# A minibinder against a Bacteroides tail fiber assembly protein

A loop tyrosine is the landmark of this site on the target, a tail fiber assembly protein from Bacteroides. The starting 65-residue minibinder meets it with both packing contacts and backbone hydrogen bonds. All the structures and binding outcomes described here come from computation, and none has been measured.

Target sequence: MEKYIYLDRENAKKGTALVFAVKDHPVKDYPAYFGGKAIEFVGEDLPHYITYVQDGDKEYVREATRIELYERGIISLPANETVSDGAIVKKTREQLVADGVITLESELSKARFDRKRQLEAVDLYDKAVLRGDVQETEMQKSIRDTYRNNWLTITDRYTDISIPIESMYPLMPDFIAYFYS

Starting binder sequence: MKKQYIKYKGFSFLIEKSSEPGIPNGIIITLLEDDDEPYSEEEIKEIREIADEIKEFAKNYKLID

Here is the predicted structure of the unmutated complex.
Amino acid sequence: MEKYIYLDRENAKKGTALVFAVKDHPVKDYPAYFGGKAIEFVGEDLPHYITYVQDGDKEYVREATRIELYERGIISLPANETVSDGAIVKKTREQLVADGVITLESELSKARFDRKRQLEAVDLYDKAVLRGDVQETEMQKSIRDTYRNNWLTITDRYTDISIPIESMYPLMPDFIAYFYS
Amino acid sequence: MKKQYIKYKGFSFLIEKSSEPGIPNGIIITLLEDDDEPYSEEEIKEIREIADEIKEFAKNYKLID
Repeated sequence: MEKYIYLDRENAKKGTALVFAVKDHPVKDYPAYFGGKAIEFVGEDLPHYITYVQDGDKEYVREATRIELYERGIISLPANETVSDGAIVKKTREQLVADGVITLESELSKARFDRKRQLEAVDLYDKAVLRGDVQETEMQKSIRDTYRNNWLTITDRYTDISIPIESMYPLMPDFIAYFYS
Repeated sequence: MKKQYIKYKGFSFLIEKSSEPGIPNGIIITLLEDDDEPYSEEEIKEIREIADEIKEFAKNYKLID
């Protein structure tokens, strides 16, 4: 439901909300009604953090932006973000490595977690072949063995943290992926 | 969102506080009066001063749970 919210201009300029009235209809000549002190906001709810804007003769209130909240000390930025040219931007991978956010250990930990899941999937498929539920050719067995070995060796082969470890992940063979489809 | 109603210095207020973690002092103070009558300049000045007192009180105590 749309509301007509009348708030104090001086508090709004400070980014704080002092509401004089909430109406289901506009107040006729609200400037005079509120002694020249109010701004109208139309919406369902007033944001808890507001920004006063003066654009020529127009004034209005809007929700504070993320960078405004940061500049006011209300929020902090996560380690993968920084301020550049008046905007919040994401750090490059090079920057994250230099800052110690991405490390060899953090990349290896991701691969160990993903490897466990993938090897468990291969093991379940292996059991289906042993039971006779799936027919596997000698070539398919060789491909499966290679896939498993590529997962087992990934943490030994990964050394260049400028490249995401995910780029070295072996692709699940089609005949195994089909078994899970 | 948490809400609290108070009556202070002859005015009734609704206080709403943001419940987001790590973001303090997201407080909206709403005057709860029968407002079919225009506010005087003196009343607006008084309301602003009272709102400042409420904000200071809220900083020192948890008014909204």

That tyrosine is target Tyr33. Nearby, the binder's third strand pairs with a target strand, its helix covers target Leu18 and Phe20, and another binder loop reaches target Tyr49.

## The helix and the paired strand

The first design puts aspartate in place of Arg48, a binder helix residue that lies against target Asp8 and Glu10, forms a salt bridge with Asp8, and sits near the like charge of target Lys37. The result is a far poorer predicted binder than the start, with no reliable bound arrangement. Aspartate probably trades attraction for repulsion beside these acids.

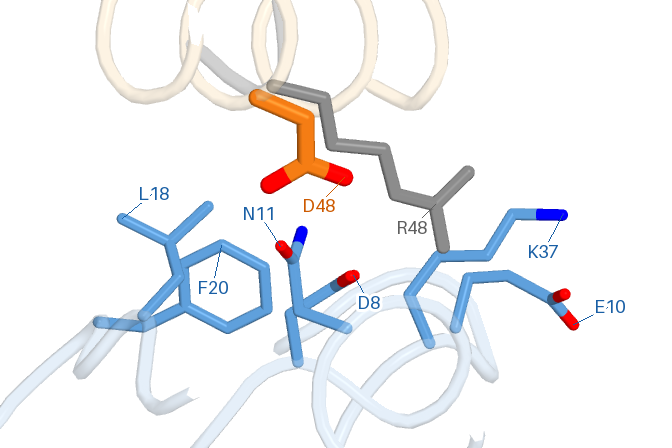
Aspartate in place of Arg48, laid onto the earlier pose near target Asp8, Glu10 and Lys37, with the old side chain gray, the new one orange and target residues blue. Each close-up shows one of several predicted models, with close polar atoms joined by dashes; some don't hold up in repeat predictions, and the text doesn't count them.

Next comes proline in place of binder Ser18, a loop residue resting on target His48. Predicted binding is essentially unchanged. Proline keeps that contact, although binder Ile28 loses touch with target Leu46, and the start remains the running best.

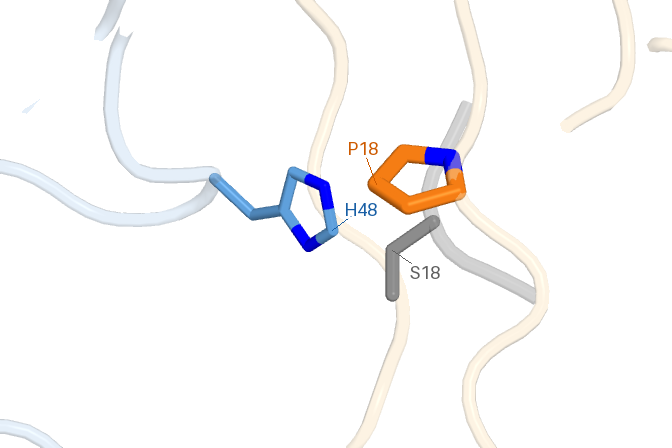
Proline in place of Ser18, beside target His48.

On the binder's paired strand, phenylalanine replaces Ile28, which nestles against target Ala17, Leu46 and His48. This is expected to hurt. The binder can no longer be placed with confidence, perhaps because the ring is too bulky for the space.

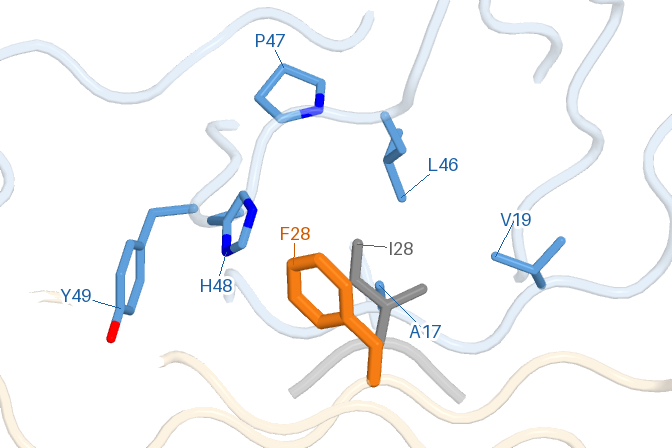
Phenylalanine in place of Ile28, among target Ala17, Leu46 and His48.

Threonine in place of binder Ile47 alters a helix contact with target Leu18. The predicted effect is strongly negative, and no dependable complex emerges. A smaller, polar side chain likely covers the leucine poorly and may also loosen the binder's own core.

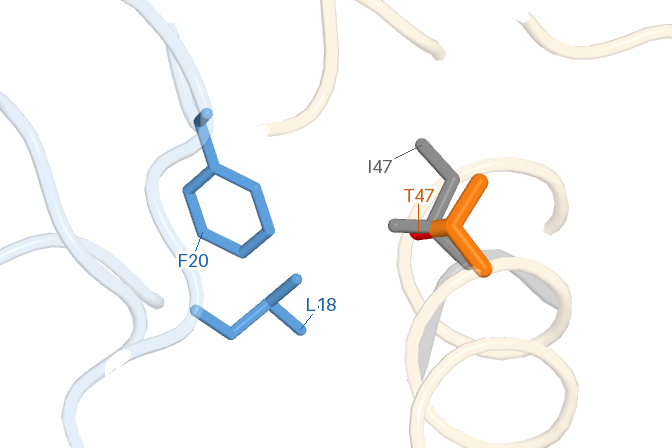
Threonine in place of Ile47, laid onto the earlier pose near target Leu18 and Phe20.

Methionine then takes the place of binder Arg48, the partner of target Asp8. It is computed to be highly unfavorable, leaving the binding geometry uncertain. Since methionine is long but neutral, reach alone seems insufficient here.

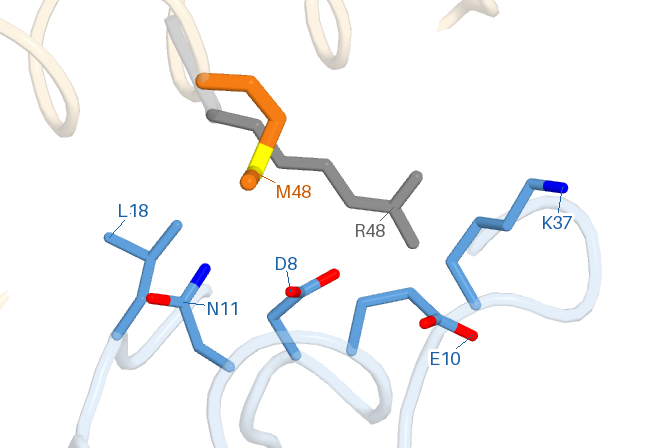
Methionine in place of Arg48, laid onto the earlier pose near target Asp8 and Glu10.

## The loops facing target Tyr49 and Tyr33

Still on the starting sequence, aspartate replaces binder Asn25, which only grazes target Tyr49. This design is a better predicted binder and becomes the running best. The contacts do not explain why: Asp25 is just as peripheral, and binder Lys55 loses its hydrogen bond to target Asn11.

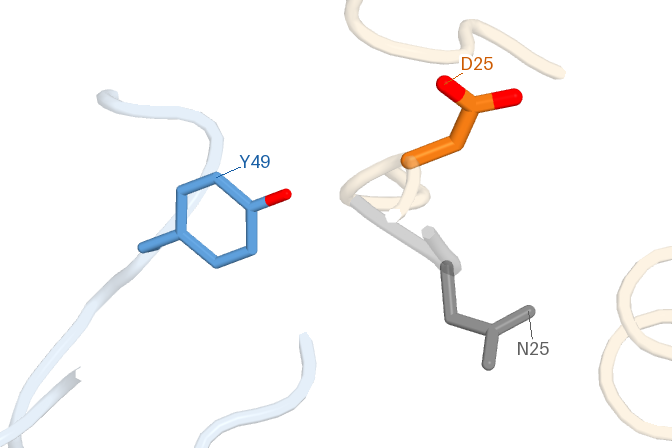
Aspartate in place of Asn25, near target Tyr49.

With Asp25 carried forward, the next design has aspartate in place of binder Glu37, which makes a backbone hydrogen bond with target Tyr33. The predicted effect is neutral, so glutamate stays. Asp37 only brushes the tyrosine, while binder Glu41 gains packing and a salt bridge with target Lys37, possibly offsetting the loss.

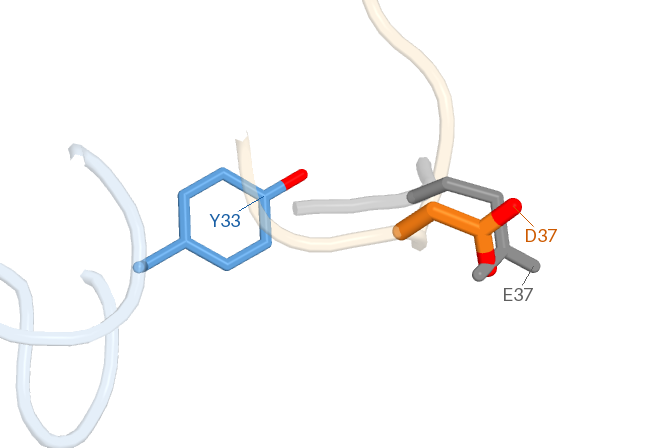
Aspartate in place of Glu37, beside target Tyr33.

## The acidic patch and the surface around target Ala17

Methionine in place of binder Arg48, which still pairs with target Asp8, is now tried alongside Asp25. The design is expected to be a much weaker binder than the running best. Again there is no trustworthy pose, consistent with a need for the salt bridge.

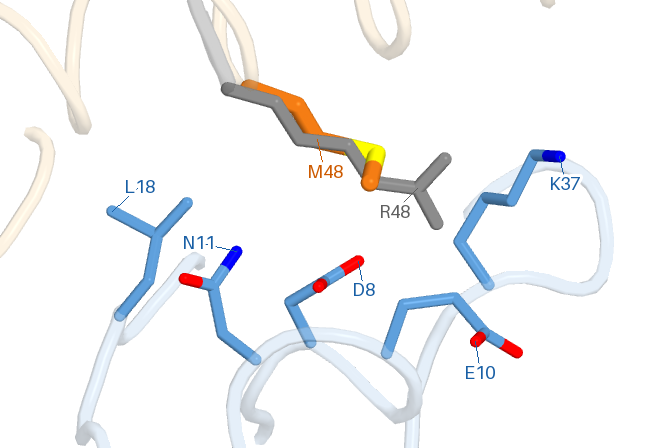
Methionine in place of Arg48, near target Asp8, Glu10 and Lys37.

Asparagine in place of the same arginine offers target Asp8 and Glu10 a short, neutral amide. This is computed to be unfavorable, though less severely, and the placement is again uncertain. All three replacements remove the positive charge, which suggests that polarity cannot stand in for it.

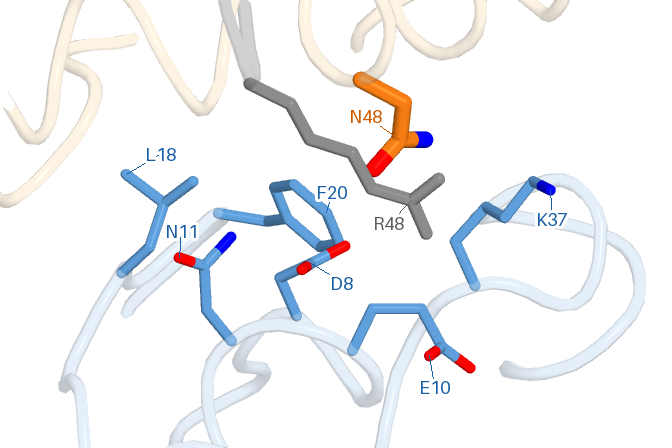
Asparagine in place of Arg48, near target Asp8, Glu10 and Asn11.

Back on the strand, tyrosine replaces binder Ile28 at its contact with target Ala17, Leu46 and His48. It gives a far poorer predicted binder, without a well-defined complex. As with phenylalanine, an aromatic ring probably crowds the paired strands.

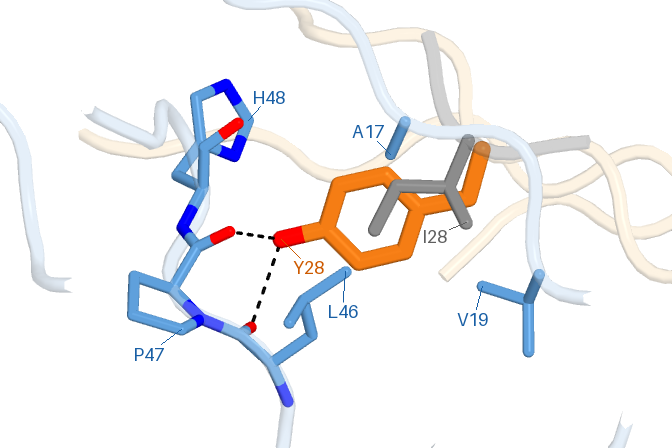
Tyrosine in place of Ile28, among target Ala17, Val19, Leu46 and His48.

Aspartate in place of Ile28 brings a small, charged group to those same target residues. It is expected to hurt badly, and no convincing pose results. Burying a carboxylate is likely costly, so this position appears to need both modest size and a nonpolar surface.

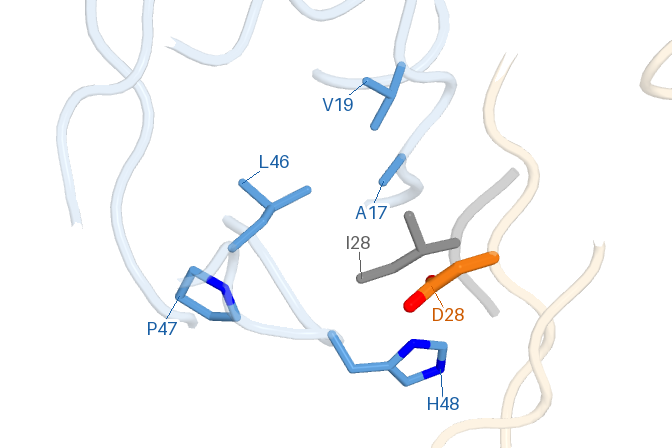
Aspartate in place of Ile28, among target Ala17, Val19, Leu46 and His48.

## Around target His48, Tyr49 and Asn11

Tryptophan goes in place of binder Gly26, a loop residue whose backbone hydrogen bonds to target Tyr49. The predicted effect is positive, and Trp26 joins Asp25 in the running best. The old hydrogen bond gives way to packing against target His48 and Tyr49, and binder Pro24 now rests on target Tyr49 and Ile75. Farther off, binder Lys55 regains its bond to target Asn11 while losing packing on target Thr16. The broad indole plausibly covers aromatic surface that glycine leaves exposed.

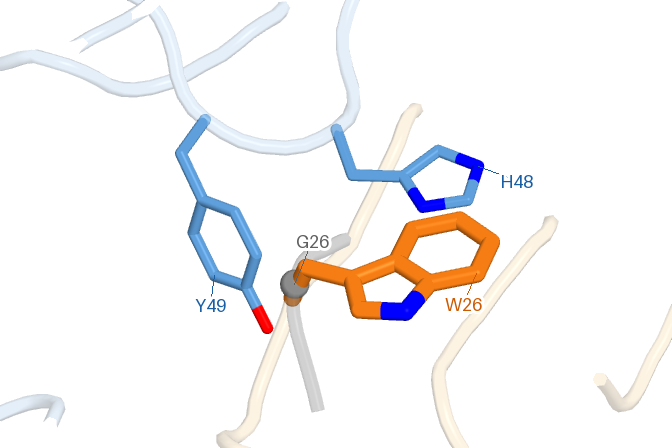
Tryptophan in place of Gly26, against target His48 and Tyr49.

In the helix, glutamine replaces binder Lys55, which now hydrogen bonds to target Asn11 and Thr16. This is expected to be a weaker binder, and lysine stays. Gln55 touches Thr16 but makes neither bond, a likely reason for the decline. Other contacts shift too: binder Asp52 gains a salt bridge with target Lys14, binder Asp35 loses one with target Lys23, and binder Pro24 loses its packing on target Tyr49 and Ile75.

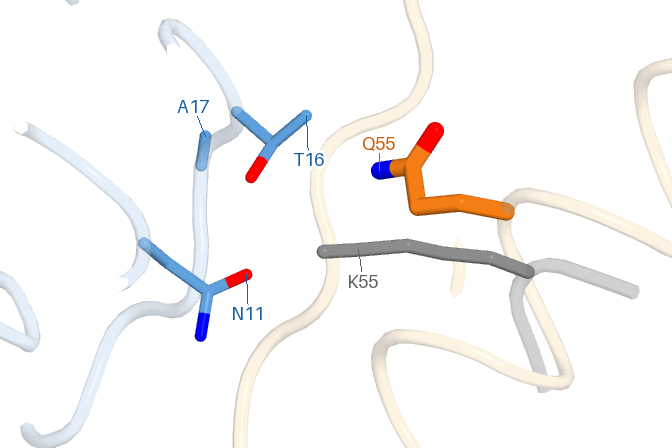
Glutamine in place of Lys55, near target Asn11, Thr16 and Ala17.

Glutamate in place of binder Ile23 changes a loop residue that by now only skims target Tyr49. The substitution is computed to be favorable and is carried forward. Glu23 makes equally little contact, and the salt bridge from binder Asp35 to target Lys23 is lost, so the contacts offer no explanation. A charged side chain may simply suit an exposed position better.

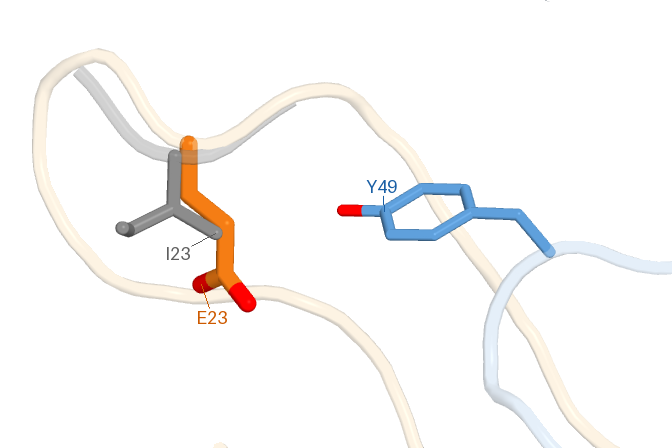
Glutamate in place of Ile23, near target Tyr49.

## The outer helix and the loop over target Tyr33

Glutamate replaces binder Lys45, a helix residue with no lasting target contact. Predicted binding stays about level, and the substitution is not kept. Glu45 also finds no steady partner, which is presumably why reversing the charge matters so little.

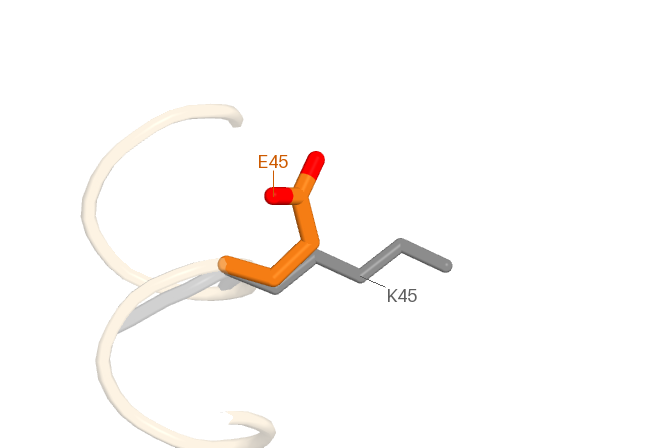
Glutamate in place of Lys45, with no target residue close enough to be drawn.

Another design has glutamate in place of binder Asp36, which shares a backbone hydrogen bond with target Tyr33. It is expected neither to help nor to hurt, and the running best stands. Glu36 makes only glancing contact with the tyrosine, suggesting that this particular bond is dispensable.

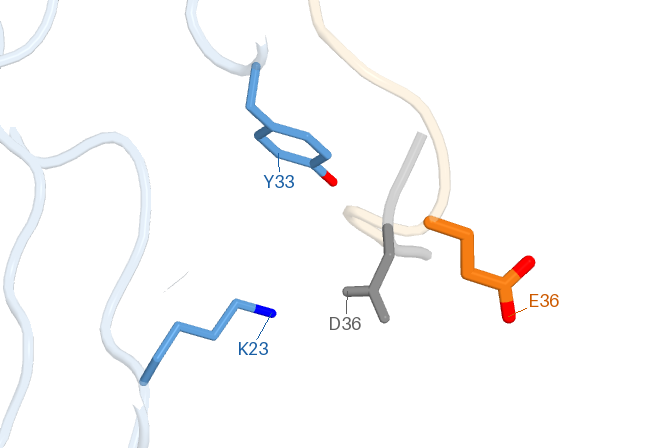
Glutamate in place of Asp36, near target Lys23 and Tyr33.

Lysine in place of binder Glu37 reverses the charge at the neighboring backbone contact with target Tyr33. The computed effect is negligible, so glutamate is retained. The hydrogen bond survives, and binder Tyr39 adds a main-chain bond to target Gly35. As the aspartate substitution also suggests, the side chain here seems to matter little.

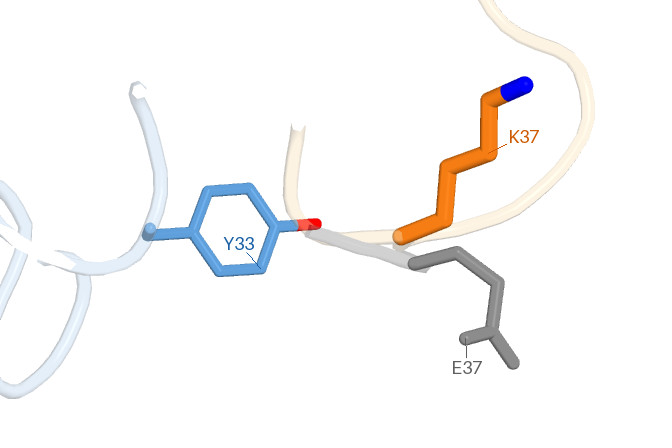
Lysine in place of Glu37, beside target Tyr33.

## The whole interface

The best design overall carries Glu23, Asp25 and Trp26. It is a far better predicted binder than the start, and its interface is modelled with confidence.

Final binder sequence: MKKQYIKYKGFSFLIEKSSEPGEPDWIIITLLEDDDEPYSEEEIKEIREIADEIKEFAKNYKLID

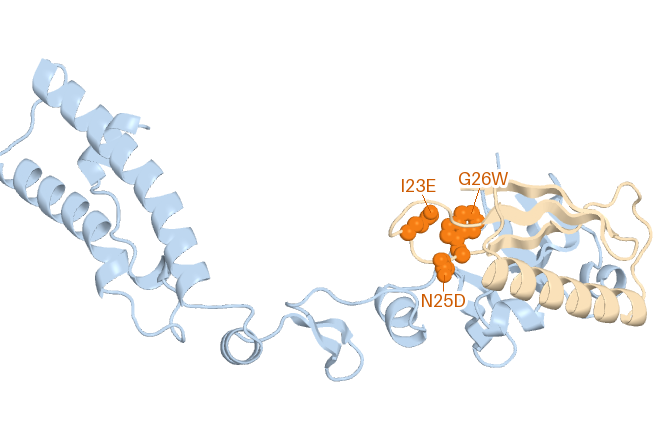
The final complex, with the target pale blue, the binder pale orange and the side chains that differ from the start as orange spheres.

The predictions favor a binder built around strand pairing, with the backbone of binder Ile29 and Leu31 bonded to the target strand at Ala17 and Val19. Nonpolar side chains surround this pairing: binder Ile29, Ile47 and Ala51 cover target Leu18, while binder Leu31 and Ile44 cover target Phe20. Binder position 28 is best left compact and aliphatic, avoiding aromatic rings or an acid, and position 47 favors isoleucine over threonine.

On the helix, the predictions favor long, positive side chains, with binder Arg48 facing target Asp8 and binder Lys55 reaching target Asn11 and Thr16. Removing either charge is best avoided. Beside target His48 and Tyr49, they favor a large aromatic at binder position 26, with Pro24 packed nearby and acidic residues at 23 and 25. The binder loop over target Tyr33 holds on through backbone bonds and packing by Pro38 and Tyr39, and it tolerates the substitutions tried at 36 and 37 without any predicted gain.